# Mutating a minibinder against a RidA family protein

The target is a RidA family protein from a Candidatus Parcubacteria bacterium.

Target sequence: MPKKEKPEGIVELEMPSQPFSLCVKIGKNFHFSGTVGEVKDGQVVGDLDEQLDAIFSKMLTALAACDLSVEDIYSATILLSGDMSGYGVVNTEWETMFSVTEIKPRRKAYAVAALPFGALVEIEFDAIRQCDGNGCSCHDLKEDAEVHPGD

Starting binder sequence: MKFSEYGNIRITIKGLDGEEDDVYKSGPPDYAAFVELSEAEEGILKATIKIYNRKNEKVYEVKRKIPKSKSKFKIQIEVMKEVKEALKELLQ

Nothing here was measured: the structures and outcomes alike are computed predictions.

1. The first candidate carries Q76R, in the binder's first helix, where Gln76 rests against the target's Leu60. When Q76R is introduced, the predicted complex is about as tight as before, so the starting design remains the parent sequence. Arg76 keeps the Leu60 contact and adds a hydrogen bond to target Thr61 as the binder changes position, but the new bond brings no clear benefit.

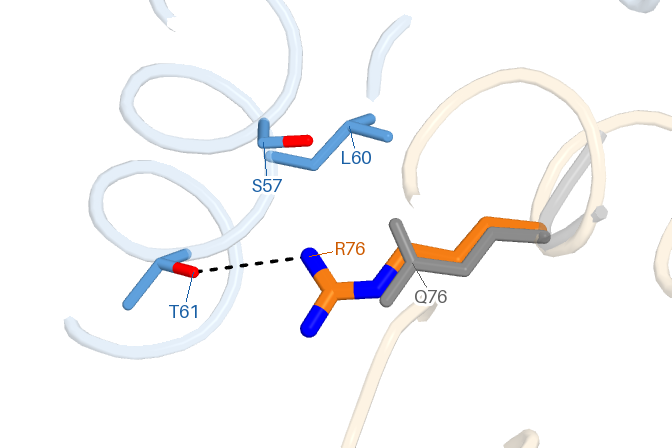
Q76R beside target Ser57, Leu60 and Thr61, with the old binder overlaid on the new pose; close-ups show the old side chain in gray, the new one in orange and target residues in blue. In every panel, a dashed line is a polar contact in that particular model; the discussion ignores those that don't recur across predictions.

2. N56M replaces a binder loop asparagine that touches target Val147 and hydrogen bonds to the backbone of target Glu146. In the N56M variant, modelled binding is about as strong as in the parent sequence, and the mutation is dropped. Met56 finds no lasting contact with the target, which suggests that the asparagine's contacts contribute little.

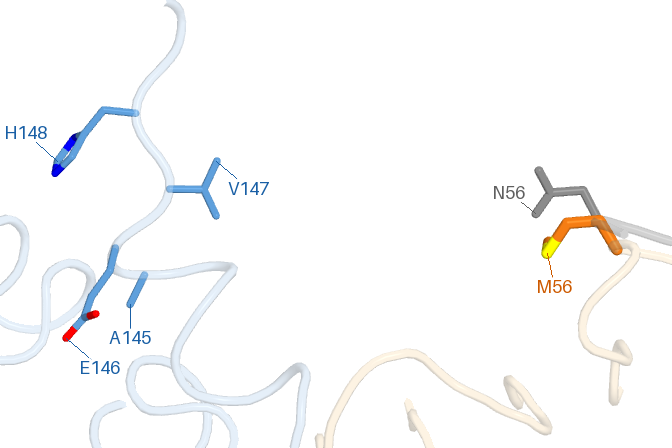
N56M with the target stretch from Ala145 to His148.

3. F73Y adds a hydroxyl to a ring on the binder's first helix that lies among target Asp53, Phe56, Ser57, Thr96 and Met97. The F73Y variant is predicted to bind more strongly and becomes the parent sequence. Tyr73 keeps most of those contacts and hydrogen bonds to both the backbone and the side chain of target Glu93. The likely advantage is that the ring still covers a partly nonpolar patch while its new polar tip finds a partner.

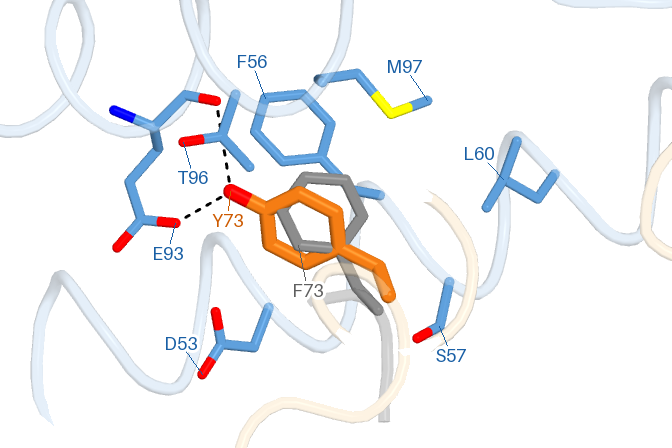
F73Y among target Asp53, Phe56, Glu93, Thr96 and Met97.

4. K25I sits on the binder's second strand, where Lys25 forms a salt bridge with target Asp67 and a backbone-to-backbone hydrogen bond with target Leu68. With K25I introduced, predicted affinity rises sharply, and the mutation joins F73Y in the parent sequence. Ile25 itself only grazes target Ser69 and Glu71, but the binder settles into a different position. Its Ser4 and the backbone of its Glu5 now hydrogen bond to Asp67, and its Tyr6 lies against that same residue, while its Ile77 loses touch with target Val100. The gain probably comes from this rearrangement more than from direct contact by isoleucine, a branched residue well suited to strands.

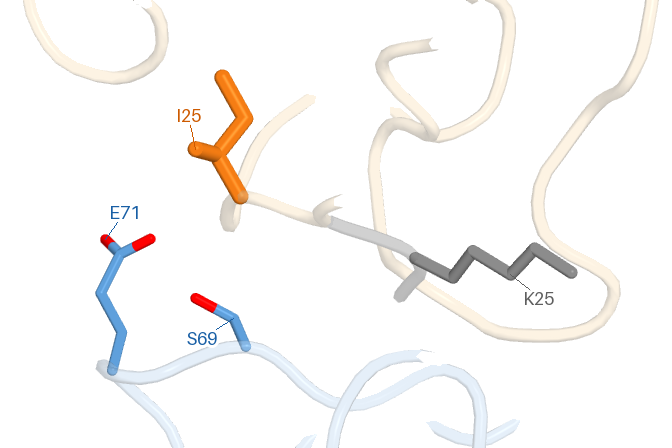
K25I near target Ser69 and Glu71, with the old binder overlaid on the new pose.

5. K84H changes a lysine on the binder's first helix that forms a salt bridge with target Glu71. Against the parent sequence, K84H is predicted to leave binding essentially unchanged, and it is not kept. His84 instead meets target Leu141 and Lys142, hydrogen bonding to the latter's backbone. Other hydrogen bonds are reshuffled around target Asp67, Ser69 and Glu71, so gains and losses may roughly cancel.

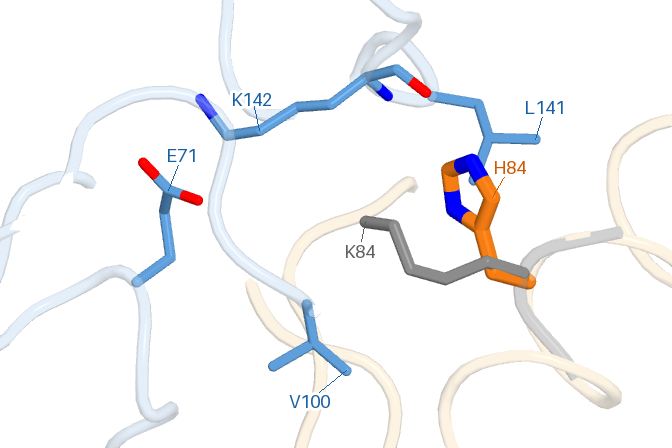
K84H with target Glu71, Val100, Leu141 and Lys142.

6. Y73I puts a branched aliphatic side chain in place of binder Tyr73, which touches target Asp53, Phe56, Ser57, Thr96 and Met97 and hydrogen bonds to Glu93. When Y73I is introduced, the modelled complex is weaker, so tyrosine stays. Ile73 reaches only target Phe56, Ser57 and Leu60. The binder also moves, and its losses include the salt bridge from its Lys74 to Glu93. Isoleucine seems too short to span this site, and its side chain cannot hydrogen bond.

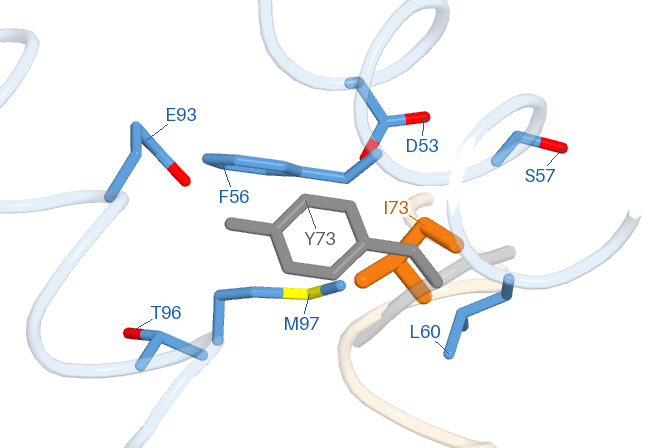
Y73I among target Phe56, Ser57, Leu60, Glu93, Thr96 and Met97.

7. Q76H returns to the binder glutamine that leans on target Leu60. In the Q76H variant, the hold on the target is computed to be about as strong as in the parent sequence, which is retained. His76 only brushes Leu60, suggesting that close packing at this position is not critical.

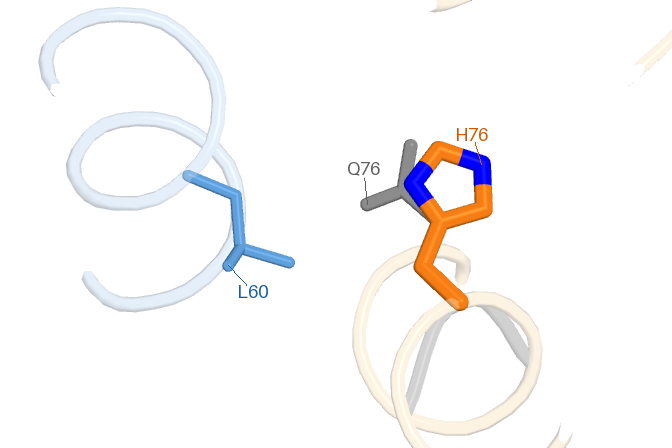
Q76H next to target Leu60.

8. Q76R now appears alongside F73Y and K25I, again replacing the glutamine beside target Leu60. This variant is expected to bind about as strongly as the parent sequence and is set aside. Arg76 stays against Leu60, and this time its hydrogen bond goes to target Ser57. Since glutamine, histidine and arginine fare alike, the position appears tolerant of different polar side chains.

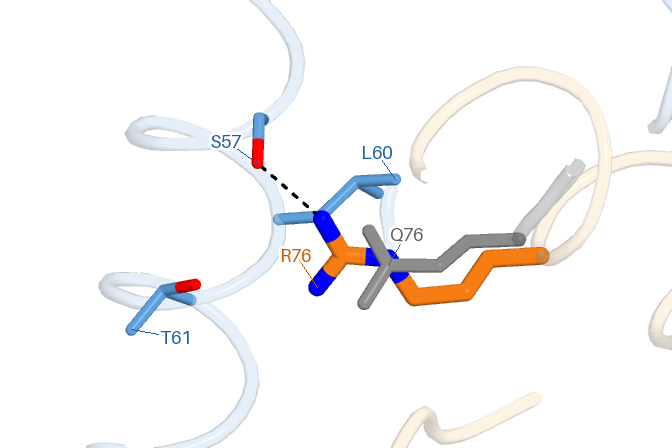
Q76R with target Ser57, Leu60 and Thr61.

9. Y73W enlarges the binder ring that bridges target Phe56 and Met97 and hydrogen bonds to Glu93. With Y73W introduced, predicted affinity holds roughly steady, and the parent sequence keeps tyrosine. The binder repositions, but Trp73 still contacts target Asp53, Phe56, Thr96 and Met97, with a hydrogen bond to Asp53 in place of those to Glu93. A large aromatic side chain that can donate a hydrogen bond may be what matters here, with some freedom in the partner.

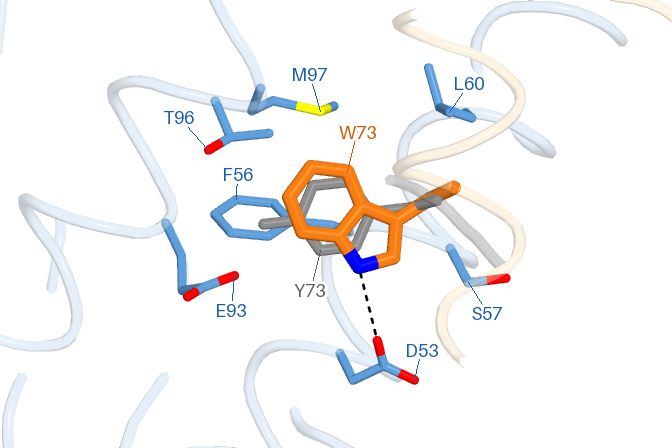
Y73W among target Asp53, Phe56, Glu93, Thr96 and Met97.

10. I77F lies a helical turn further along the binder, where Ile77 sits against target Met97. Against the parent sequence, I77F is predicted to make a much poorer binder, and it is discarded. Phe77 contacts target Thr96 and Val100 instead of Met97. Meanwhile binder Tyr73 loses Thr96, binder Met80 loses Val100, and both pick up target Leu60. The bulky ring seems to crowd its neighbors away from their partners.

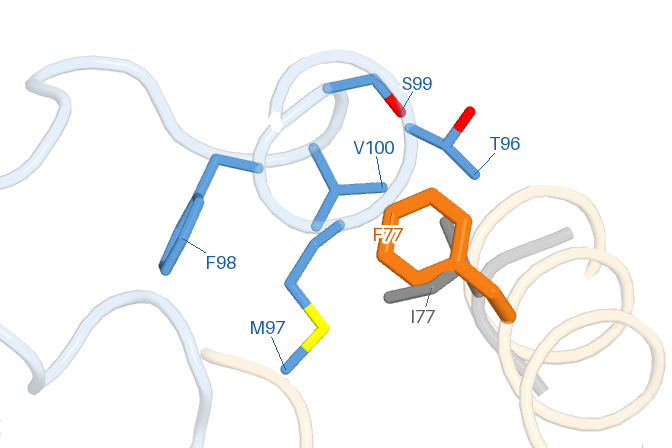
I77F with the target stretch from Thr96 to Val100.

11. Y73L substitutes leucine for the binder tyrosine that reaches from target Asp53 and Phe56 across to Glu93, Thr96 and Met97. When Y73L is introduced, the predicted complex is weaker, and the parent sequence stands. Leu73 touches target Asp53, Phe56 and Leu60 but no longer reaches Glu93, Thr96 or Met97. As with isoleucine, hydrophobicity apparently cannot make up for the lost reach and hydrogen bonding.

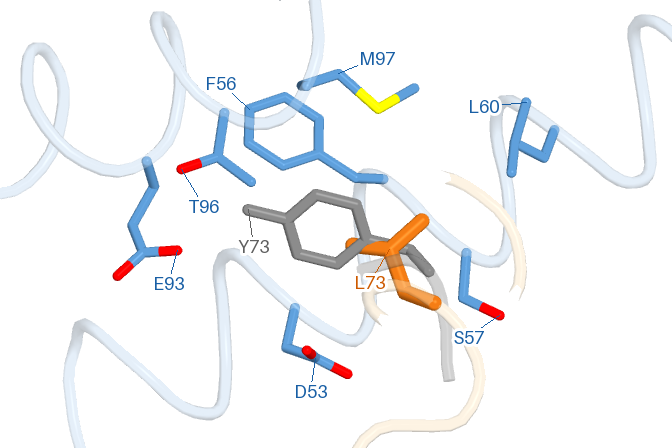
Y73L among target Asp53, Phe56, Leu60, Glu93, Thr96 and Met97.

12. E5P alters a binder loop residue whose backbone hydrogen bonds to target Asp67. In the E5P variant, modelled binding is about as strong as in the parent sequence, so Glu5 is retained. Proline, which has no backbone NH to donate, makes only glancing contact with target Asp67, Gly133 and Asn134, and binder Ser4 also loses its bond to Asp67. Binder Tyr24 may compensate, as it gains a hydrogen bond to Asp67 and a contact with target Leu68.

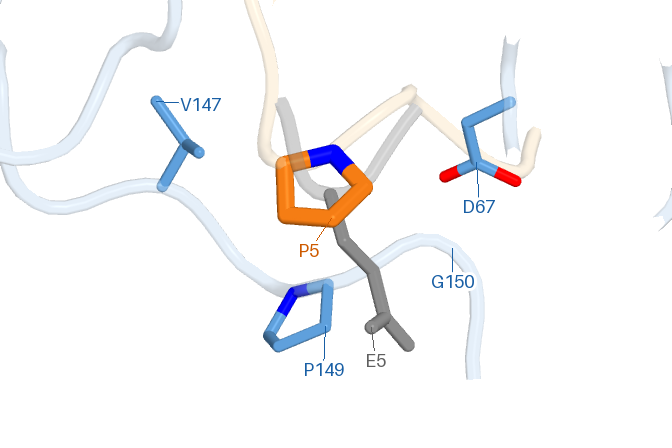
E5P with target Asp67, Val147, Pro149 and Gly150.

13. S26T adds a methyl group to a binder loop serine whose backbone hydrogen bonds to target Glu71. The S26T variant is expected to bind about as strongly as the parent sequence and is not carried forward. Thr26 preserves the backbone bond, adds a side-chain hydrogen bond to Glu71 and lies against both Glu71 and target His139. The contacts do not explain why these additions bring no gain.

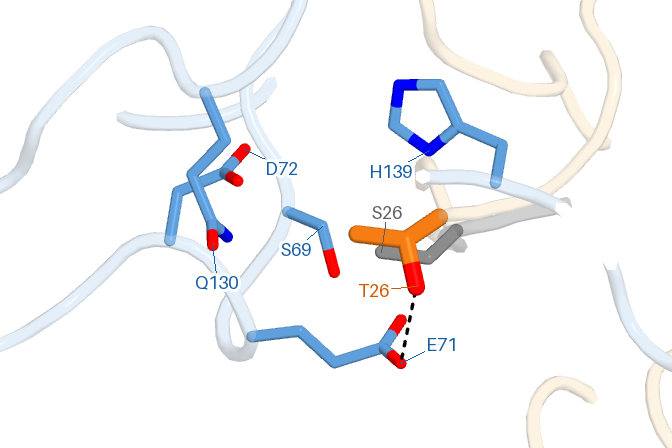
S26T near target Ser69, Glu71, Asp72, Gln130 and His139.

14. K81R exchanges one positive side chain for another on the binder's first helix, where Lys81 hydrogen bonds to target Ser99 and touches Val100. With K81R introduced, computed affinity stays about level, and lysine remains. Arg81 keeps the Ser99 bond but gives up Val100, so that contact seems dispensable at this position.

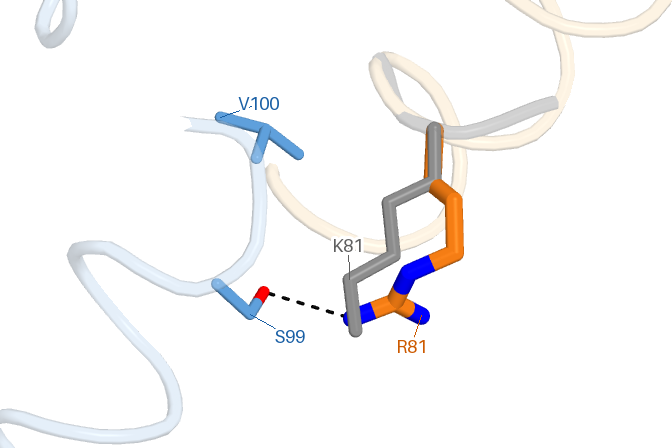
K81R beside target Ser99 and Val100.

15. E5A trims binder Glu5, which meets target Asp67 through its backbone, down to a methyl side chain. Against the parent sequence, E5A is predicted to leave binding much the same, and it is not adopted. Ala5 keeps the backbone hydrogen bond, which needs no glutamate. As the binder moves, its Ser4, Tyr6 and Gly7 lose contacts with target Asp67, Asp132 and Cys131 respectively, perhaps offset by new contacts from its Tyr24 to target Asp67 and Leu68.

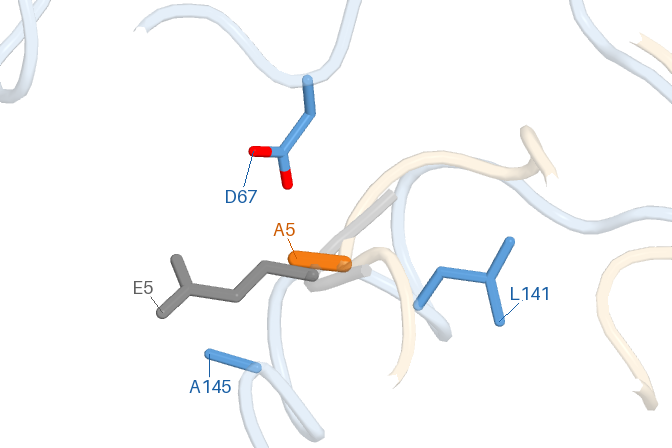
E5A with target Asp67, Leu141 and Ala145.

The best design overall is candidate 4, which combines F73Y and K25I. It is predicted to bind far better than the starting design, and its interface is modelled with confidence.

Final binder sequence: MKFSEYGNIRITIKGLDGEEDDVYISGPPDYAAFVELSEAEEGILKATIKIYNRKNEKVYEVKRKIPKSKSKYKIQIEVMKEVKEALKELLQ

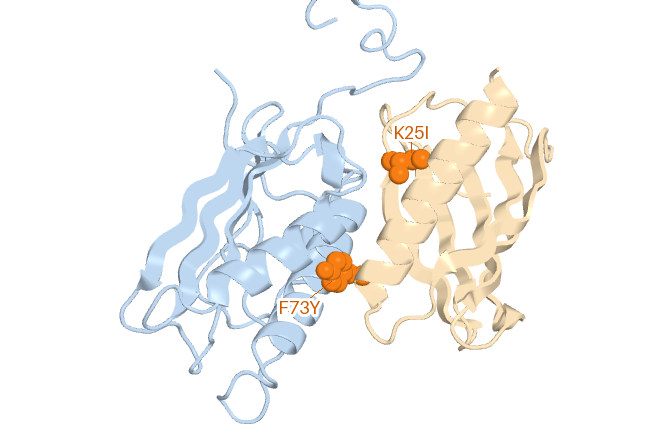
The final complex, with the target in pale blue, the binder in pale orange and the mutated side chains Ile25 and Tyr73 as orange spheres.

Against this target, the predictions favor a binder helix with a large aromatic hydrogen bond donor at position 73, spanning target Phe56, Thr96 and Met97. Tyrosine and tryptophan do about equally well there. Beside it, they favor the compact Ile77 against target Met97. The rest of the helix face puts binder Met80 against target Val70 and Val100 and pairs binder Lys74 with target Glu93, though neither binder position was varied.

On the binder's second strand, the predictions strongly favor isoleucine over lysine at position 25, in an arrangement where the binder loop from Ser4 to Asn8 and Tyr24 gather around target Asp67. Binder positions 5, 26, 56, 76, 81 and 84 tolerate the mutations tried, and added hydrogen bonds at 26 or 76 bring no clear predicted gain. The changes to avoid, by these predictions, are isoleucine or leucine at 73 and, above all, phenylalanine at 77.